# Shaping a minibinder for a Flavobacteriaceae PepSY-like protein

Our target is a beta-lactamase-inhibitor-like, PepSY-like protein from Flavobacteriaceae, possibly one domain of it. The site comprises an exposed strand edge, the sheet face beside it, and neighboring loops and helix.

Here is the target: MKNFIIGLLVLGLTNLSVAQNKSLSQSELLPEVTIVPRNLTYISKVVDDNAPLKVKKLERTVARYDVTEHPDFELEDIQAFEVIFQESNARVIATYDEAGKILKSFEKFKNIALPKNIVKQIMMKYPGWHFESDTYLVRYFQGKEAKKYYTVKLLKDDNRIKLKIDPSGRIL

And here is our 64-residue starting binder: QKEVYDVVDDDGNTIRLLKYRFRDKDGGIEVYVYVFIKRDDDDDDSVDAVEAALDALLRSLLNF

Predicted structure:
Amino acid sequence: MKNFIIGLLVLGLTNLSVAQNKSLSQSELLPEVTIVPRNLTYISKVVDDNAPLKVKKLERTVARYDVTEHPDFELEDIQAFEVIFQESNARVIATYDEAGKILKSFEKFKNIALPKNIVKQIMMKYPGWHFESDTYLVRYFQGKEAKKYYTVKLLKDDNRIKLKIDPSGRIL
Amino acid sequence: QKEVYDVVDDDGNTIRLLKYRFRDKDGGIEVYVYVFIKRDDDDDDSVDAVEAALDALLRSLLNF
């Protein structure tokens, strides 16, 4: 087991001071270019037709993002670009190679509108329970099928349960 | 906003990390770009070190 304990995890956490950088409108805009051929496979794997529009919109933004337009792209021996797309209740972390092809990604969307098929399956098995929260997760690796699932917390009186559900509505 | 870090793995390989931060005009999406650059001559061990660093970063960032 390789332990990577020097500093790297802290770099992600040091961005907690980002909450102090309110109203930074000077940032470079995301590319508006058409999805390039190299990331059509990513889109075909990660997009779920039943997912909410805001999920699909962010996934398309990730697929359109062009790391090769970055000011430092011409530097020697670039191994990878790790790009984090952060919204208030969503995060996508995508790893791009030097040509801008997505090698892997992790998506987390909090408290989205659950697809109707999933709501139906939950209410059939857990009548009288109430939705407390949900999270939609997508994991993609180049060359593999994307893994997609929901976690849903239900509440009834003083009882809480947590379910894991695939996009077809099967409770796992 | 550009930050430069040198990260050393358990095998002693040094990887340079460049971090950039952007935000769109309406503040809806923040984009953080990390550029991984190898400082030594490339070989199989160096590729493994980059992959391990990327996996560790991904795991830490998924815990929000």
């Amino acid at each position: 087991m390789k332990n990577f304990i020097i500093g790297l995890l802290v770099l992600g956490l040091t961005n907690l001071s980002v909450a102090q950088n309110k109203s930074l409108s000077q940032s470079e805009l995301l590319p508006e270019v058409t999805i390039v051929p190299r990331n059509l496979t990513y889109i075909s794997k990660v997009v779920d037709d039943n997912a909410p529009l805001k999920v699909k919109k962010l996934e398309r933004t990730v697929a359109r993002y062009d790391v090769t337009e970055h000011p430092d792209f011409e530097l020697e021996d670039i191994q990878a670009f790790e790009v984090i797309f952060q919204e208030s209740n969503a995060r996508v972390i995508a790893t791009y190679d030097e040509a801008g092809k997505i090698l892997k990604s992790f998506e987390k969307f909090k408290n989205i509108a659950l697809p109707k098929n999933i709501v139906k399956q939950i209410m059939m098995k857990y009548p009288g329970w109430h939705f407390e929260s949900d999270t939609y997760l997508v994991r993609y690796f180049q060359g593999k099928e994307a893994k997609k699932y929901y976690t849903v917390k239900l509440l009834k009186d003083d009882n809480r349960i947590k379910l894991k559900i695939d996009p077809s509505g099967r409770i796992l | 906003q550009k930050e430069v870090y040198d990260v050393v793995d358990d095998d002693g390989n040094t990887i340079r990390l460049l971090k950039y931060r952007f935000r769109d005009k309406d503040g809806g999406i923040e984009v953080y770009v990390y550029v991984f650059i190898k400082r030594d001559d490339d070989d199989d061990d160096s590729v493994d070190a980059v992959e391990a660093a990327l996996d560790a970063l991904l795991r830490s960032l998924l815990n929000f």

The binder's third strand pairs with the target along Gln79 to Gln86, while its helix lies across the sheet. All structures and outcomes here are computed predictions, not measurements. Each candidate adds mutations to the best design so far, which we call the template.

## p.Ile29Thr+p.Val50Ser

The predicted interface for p.Ile29Thr+p.Val50Ser is likely worse than the template's. Originally, binder Ile29 rests against target Glu87, and Val50, in the binder's helix, against target Gln79. The candidate cannot be placed reliably, so we can only suspect that polar replacements weaken this packing.

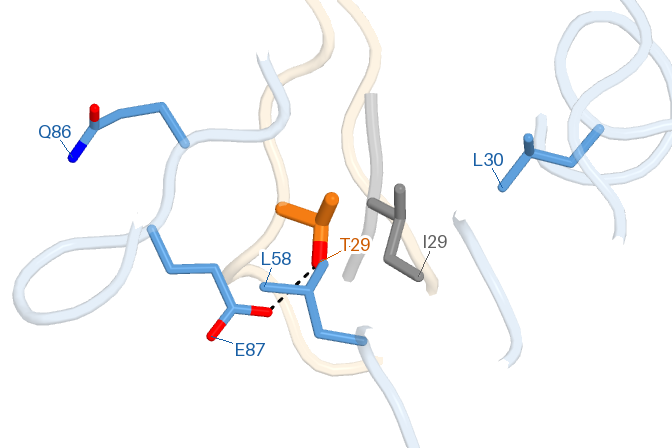
Here is p.Ile29Thr, old side chain gray and new orange, with target Leu58, Gln86 and Glu87 in blue. Each close-up shows one of several predicted models, with close polar atoms joined by dashes; a bond that most other predictions lack is treated as absent in the text.

## p.Val8Ile+p.Tyr34Pro+p.Phe36Tyr

In the prediction, p.Val8Ile+p.Tyr34Pro+p.Phe36Tyr appears to compromise binding. Binder Val8 has no steady contact, but Tyr34 and Phe36 pair their backbones with target Glu82, Gln79 and Ala80. No dependable complex emerges. Proline, lacking the amide hydrogen used in strand pairing, is a plausible cause.

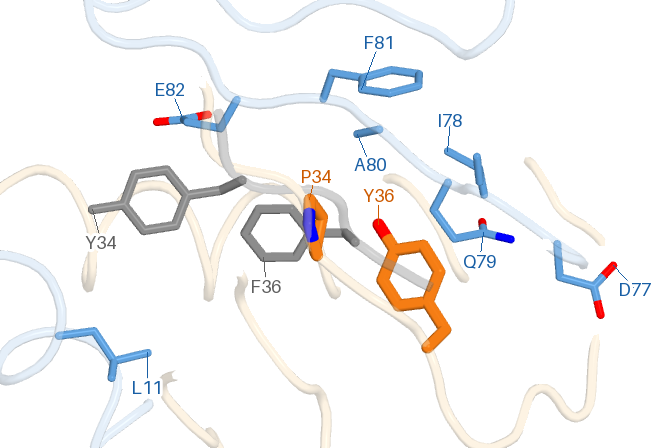
We see p.Phe36Tyr+p.Tyr34Pro laid onto the earlier pose, beside target Gln79, Ala80 and Glu82.

## p.Asp11Asn+p.Tyr20Arg+p.Leu57Val

If the binder undergoes p.Asp11Asn+p.Tyr20Arg+p.Leu57Val, its complex is expected to form about as readily. The pose shifts, and binder position 20, on the second strand, trades a hydrogen bond to target Asp72 for a salt bridge while still touching His70. Perhaps that is an even exchange. The other two positions lose only glancing contacts, and we keep the template.

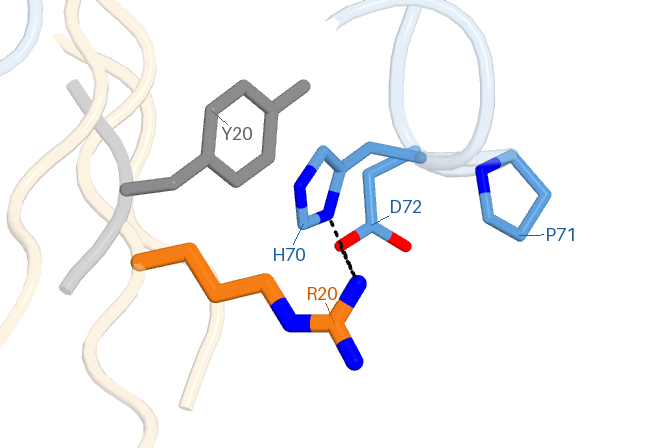
This is p.Tyr20Arg beside target His70, Pro71 and Asp72.

## p.Leu17Met+p.Tyr34His+p.Val35Ala+p.Leu57Asp

With p.Leu17Met+p.Tyr34His+p.Val35Ala+p.Leu57Asp, the binder is predicted to bind about equally well. Its His34 preserves strand pairing and adds a hydrogen bond to target Glu82, and its Ala35 still reaches target Ile78 and Phe81. However, binder Asp57 brings like charge near that glutamate, and in the shifted pose binder Lys2 loses its salt bridge to target Asp72. Gains and losses may cancel. The template stays.

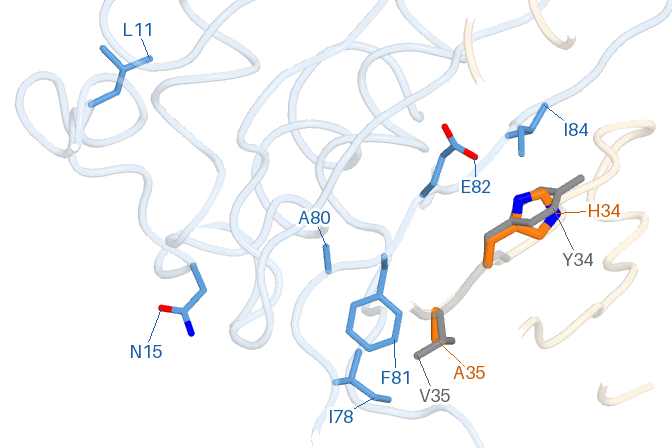
Here p.Tyr34His+p.Val35Ala appears with target Ile78, Phe81 and Glu82.

## p.Ile29Val+p.Asp40Glu+p.Leu54Phe+p.Ser60Glu

Placed in the template, p.Ile29Val+p.Asp40Glu+p.Leu54Phe+p.Ser60Glu shifts predicted binding favorably. Look at the binder's helix: where Leu54 touched only target Glu82, Phe54 also covers target Ile93, Lys104 and Phe106. A broad ring plausibly suits this largely nonpolar patch.

As the pose adjusts, binder Val29 adds target Leu58 and Phe85, and binder Glu60 meets target Val10; binder Glu40 has no steady partner. We cannot divide the credit, and all four mutations go forward.

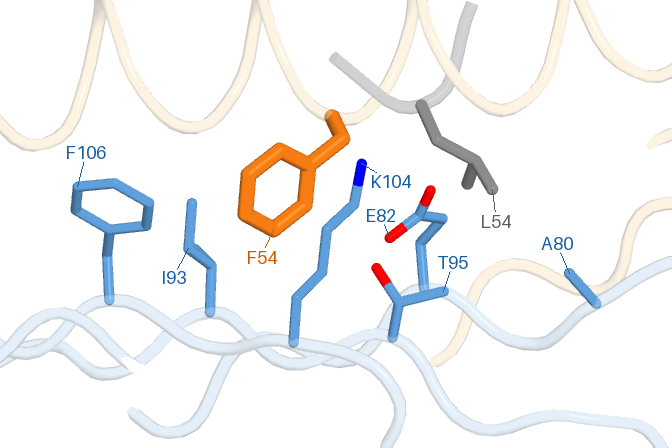
We see p.Leu54Phe among target Glu82, Ile93, Lys104 and Phe106.

## p.Leu17Val+p.Phe36Asp+p.Lys38Ile

For mutant p.Leu17Val+p.Phe36Asp+p.Lys38Ile, predicted binding is greatly diminished. In the template, binder Phe36 lies against target Glu82 and binder Lys38 against target Gln79, and both make backbone hydrogen bonds. The new arrangement is uncertain, but aspartate could both sacrifice packing and repel the glutamate.

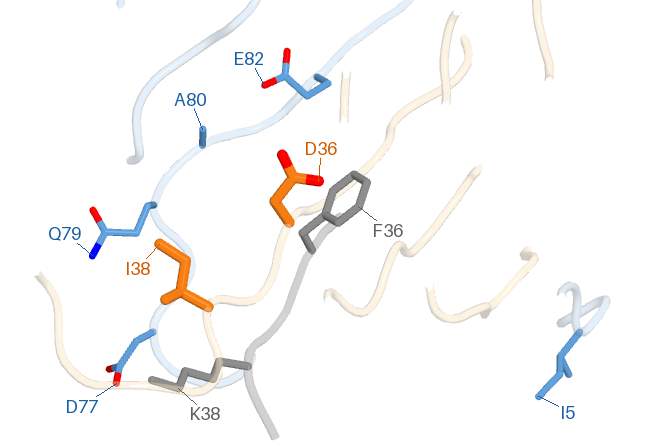
This is p.Phe36Asp+p.Lys38Ile near target Asp77, Gln79 and Glu82.

## p.Asp10Ala+p.Glu60Leu+p.Leu62Asp

The modelled interface for p.Asp10Ala+p.Glu60Leu+p.Leu62Asp is likely poorer than the template's. Binder loop position 10 loses its hydrogen bond to the backbone of target Met1. In the binder's helix, position 60 leaves target Val10, and position 62 gives up a backbone hydrogen bond to target Lys108, now merely grazing it. Any of these losses could matter.

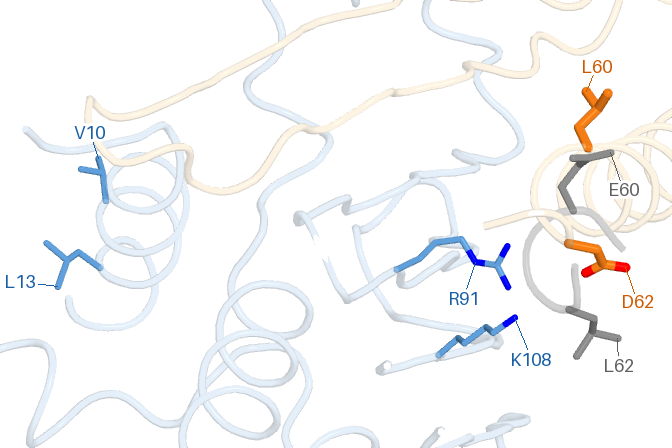
Here is p.Glu60Leu+p.Leu62Asp with target Val10, Arg91 and Lys108.

## p.Val35Trp+p.Lys38Gln

As computed, p.Val35Trp+p.Lys38Gln appears to compromise binding severely. Binder Val35, on the pairing strand, nestles among target His70, Ile78 and Phe81, while binder Lys38 leans on target Gln79. We get no trustworthy placement; tryptophan may simply be too bulky for the space valine occupies.

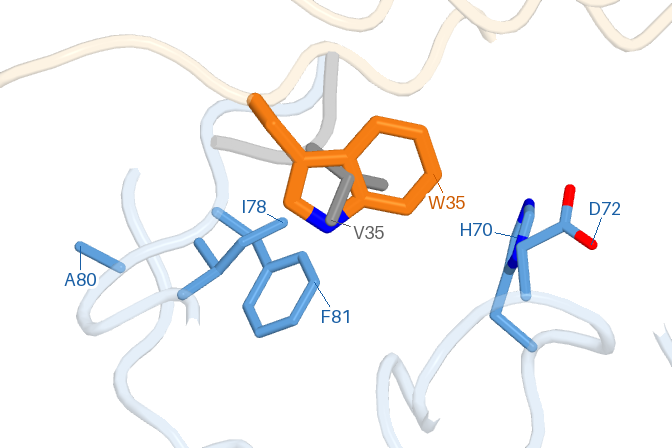
We see p.Val35Trp among target His70, Ile78 and Phe81.

## p.Ala52Ser+p.Leu61Val

After p.Ala52Ser+p.Leu61Val, the complex is predicted to form more readily. Both mutations sit in the binder's helix. Ser52 picks up target Phe4, while Val61 keeps target Arg91 and Ile93 and exchanges Phe106 and Lys108 for Ile84. Next door, binder Glu60 gains a backbone hydrogen bond to target Arg91. The shorter valine may let the helix settle better, though it is not tested alone. Both mutations join the template.

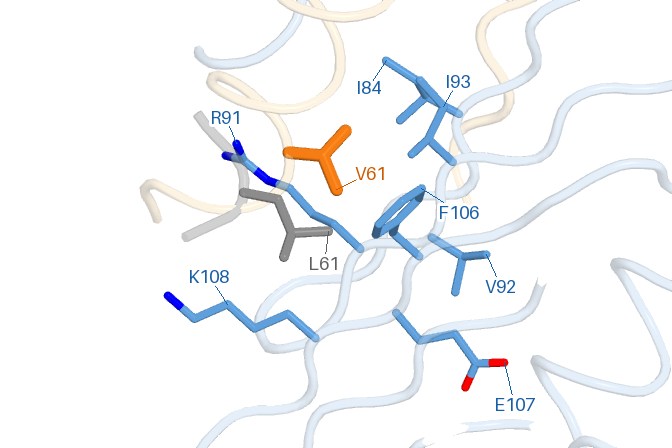
This is p.Leu61Val beside target Ile84, Arg91 and Ile93.

## p.Val31Thr+p.Glu60Val+p.Phe64His

If we make p.Val31Thr+p.Glu60Val+p.Phe64His, the binder is expected to bind far worse. Three binder contacts are at stake: Val31 against target Leu30 and Phe85, Glu60's salt bridge to target Arg91, and terminal Phe64 against the target's Asn89 to Arg91 stretch. Without a reliable structure, we infer a cost from lost charge pairing or added polarity at packed positions.

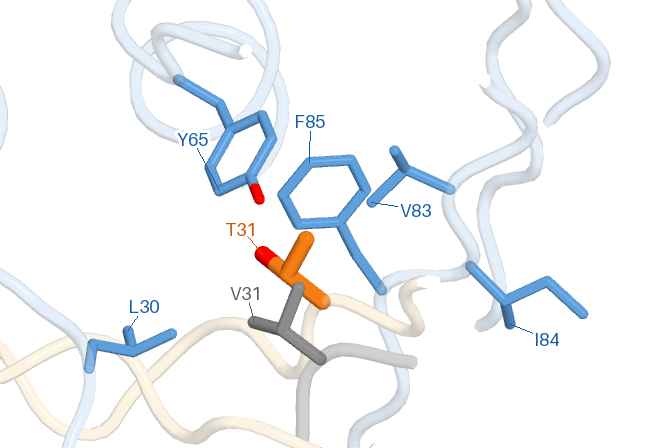
Here p.Val31Thr is laid onto the earlier pose, near target Leu30, Tyr65 and Phe85.

## p.Val8Ile+p.Arg21Tyr+p.Leu57Gln+p.Glu60Met

Introducing p.Val8Ile+p.Arg21Tyr+p.Leu57Gln+p.Glu60Met shifts predicted binding very unfavorably, leaving the pose unresolved. Binder Val8 and Arg21 only brush the target in the template. Binder Leu57 tolerated replacement when it too was peripheral, but now rests on target Ile84 and Ile93, where polar glutamine may fit poorly. Methionine also cannot keep the salt bridge to target Arg91.

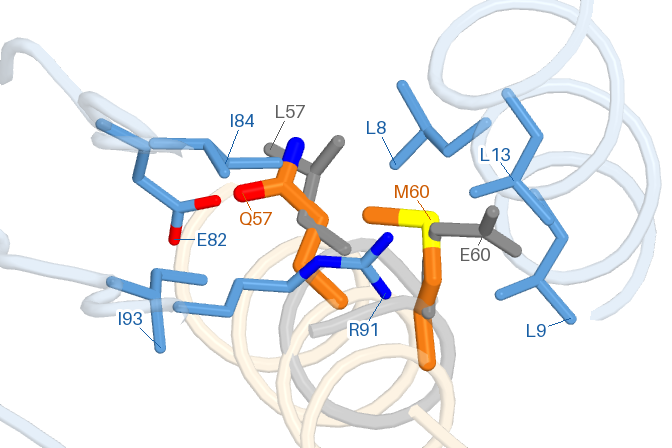
We see p.Leu57Gln+p.Glu60Met with target Ile84, Arg91 and Ile93.

## p.Glu30Asn+p.Leu62Ile

In mutant p.Glu30Asn+p.Leu62Ile, modelled binding is sharply diminished. Yet binder Asn30 retains backbone pairing with target Gln86, and binder Ile62 keeps its bond to target Lys108 while adding Phe106. These contacts do not explain the drop. The pose does move, parting binder Tyr32 from target Ile84 and binder Phe54 from target Phe106, which may contribute.

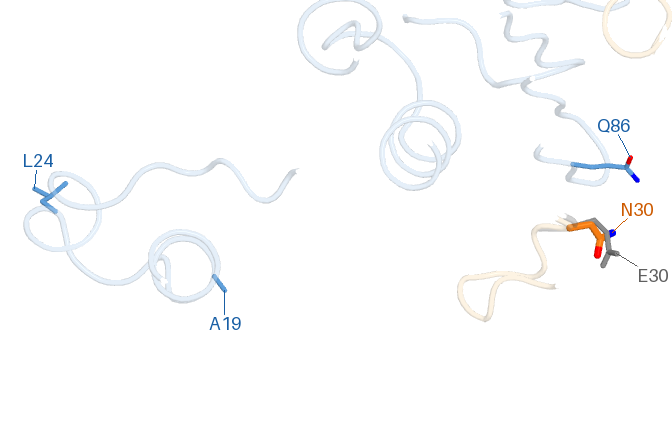
This is p.Glu30Asn near target Ala19, Leu24 and Gln86.

## p.Phe22Ile+p.Val31Ala+p.Phe36Asn

The computed interface for p.Phe22Ile+p.Val31Ala+p.Phe36Asn is likely far worse than the template's. On the binder's strands, Phe22 touches target Leu29, Val31 touches target Leu30 and Phe85, and Phe36 covers target Ala80 and Glu82. All three shrink, so lost nonpolar surface is a reasonable guess, although the candidate finds no convincing position.

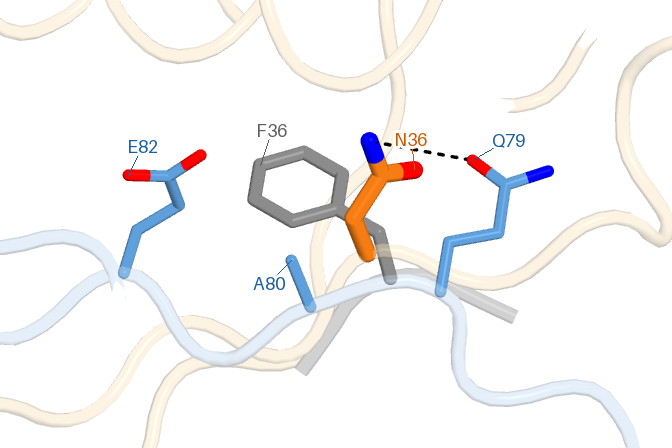
Here is p.Phe36Asn beside target Gln79, Ala80 and Glu82.

## p.Ser52Thr+p.Glu60Ala

By prediction, p.Ser52Thr+p.Glu60Ala appears to weaken binding. Binder position 52 moves from target Phe4 to Lys2. Binder Ala60 keeps the backbone hydrogen bond to target Arg91 but loses the salt bridge, along with contact to target Leu13. Binder Phe64 also loses packing against target Lys108 and its bond to Lys110, suggesting a loosened helix end.

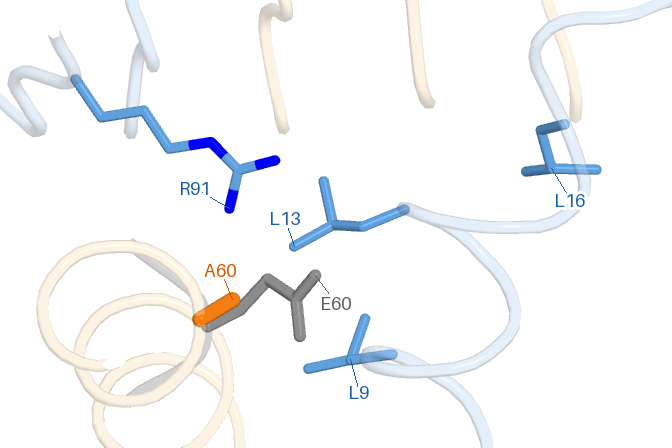
We see p.Glu60Ala with target Leu13 and Arg91.

## p.Arg23Ser+p.Val29Ile+p.Ala53Val+p.Val61Phe

With p.Arg23Ser+p.Val29Ile+p.Ala53Val+p.Val61Phe, the complex is expected to form less readily. Binder position 23 loses backbone pairing with target Glu28, position 29 loses target Leu58, and position 61 loses target Ile93, although binder Val53 gains target Phe4. Binder Glu60's backbone bond to target Arg91 disappears too, perhaps because a large neighbor unseats the helix.

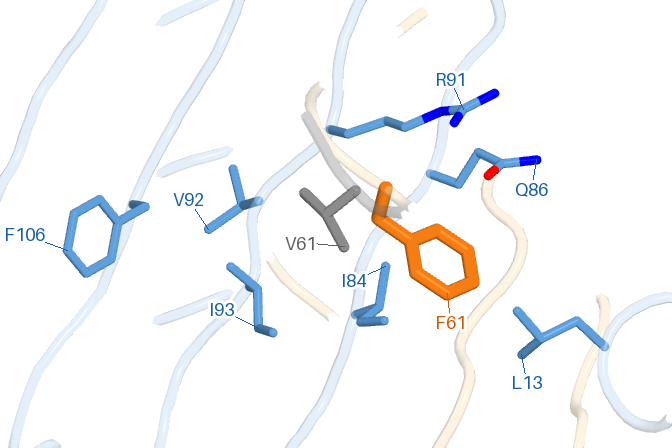
This is p.Val61Phe among target Ile84, Arg91 and Ile93.

## p.Glu30Val+p.Phe36Leu

Given p.Glu30Val+p.Phe36Leu, the binder is predicted to bind better. Both positions keep their backbone pairing, and binder Leu36 leans on target Gln79 instead of Ala80 and Glu82. The pose shifts, bringing binder Val31 against target Tyr65 but drawing binder Phe54 off target Phe106. Valine's preference for strands might help, though the contacts offer no clear explanation. We carry both forward.

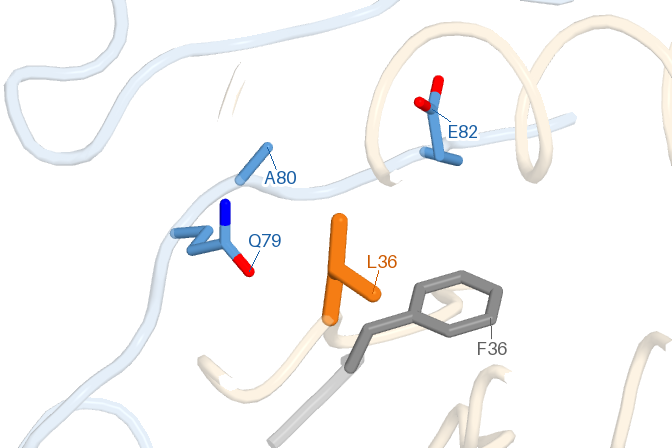
Here is p.Phe36Leu near target Gln79, Ala80 and Glu82.

## p.Val31Ile+p.Val35Ile+p.Ile37Val

Added to the template, p.Val31Ile+p.Val35Ile+p.Ile37Val moves predicted binding favorably. Along the binder's pairing strand, Ile31 keeps target Tyr65 and Phe85, Ile35 adds target His70 and Asp72 to Ile78 and Phe81, and Val37 switches from target Ile78 to Asp77. Binder Ser46 also gains a hydrogen bond to target Gln79. One extra carbon at binder position 35 may fill the space without crowding it. All three are retained.

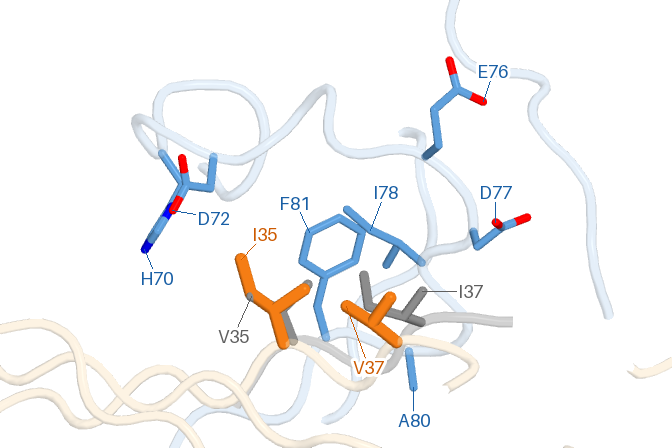
We see p.Val35Ile+p.Ile37Val with target His70, Asp72, Asp77, Ile78 and Phe81.

## p.Arg23Tyr+p.Phe64Leu

For mutant p.Arg23Tyr+p.Phe64Leu, computed binding is greatly diminished. Binder Arg23 has no steady partner in this template, whereas binder Phe64 lies among target Asn89, Ala90, Arg91, Lys108 and Lys110. The new geometry is unreliable, but we suspect the missing ring, since aromatic faces suit lysine and arginine side chains.

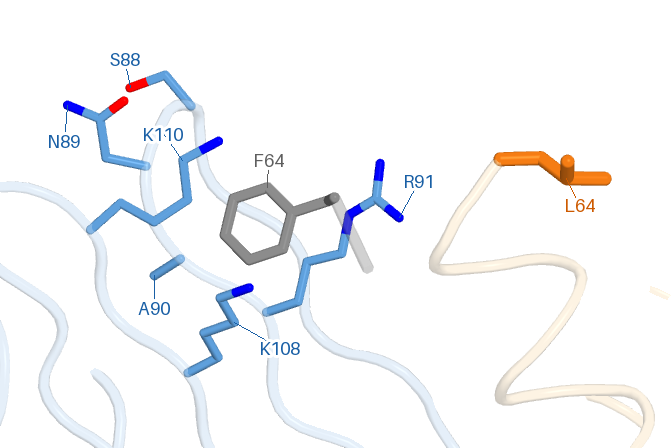
Here p.Phe64Leu is laid onto the earlier pose, beside target Arg91, Lys108 and Lys110.

## What this target wants

Our best design is the template that emerges from p.Val31Ile+p.Val35Ile+p.Ile37Val. It is predicted to bind far better than the start, with a confidently modelled interface.

Its sequence is: QKEVYDVVDDDGNTIRLLKYRFRDKDGGVVIYVYILVKREDDDDDSVDAVESAFDALLREVLNF

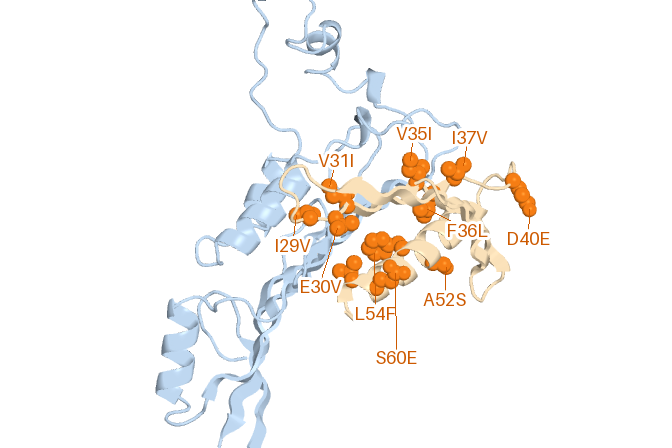
The whole final complex shows the target pale blue, the binder pale orange, and side chains differing from the start as orange spheres.

Because the mutations come in groups, our lessons are inferences. The predictions favor an unbroken binder strand whose positions 30, 32, 34 and 36 pair with the target's edge from Gln86 to Gln79. Around that backbone, they favor medium-sized nonpolar binder residues: valine at 29 and 30, isoleucine at 31 against target Tyr65 and Phe85, isoleucine at 35 against target Ile78 and Phe81, and leucine at 36.

On the binder's helix, they favor Phe54, Leu57 and a compact Val61 over the target's Ile84, Ile93 and Phe106 patch, followed by a terminal Phe64 among the target's basic residues. Every candidate replacing binder Glu60 fares worse, although its salt bridge is absent from the final model and cannot be the whole reason.

Finally, the predictions argue against proline in the binder's pairing strand, large rings at 35 or 61, smaller or polar residues at 31, polar residues at 36, and giving up the phenylalanine at 64.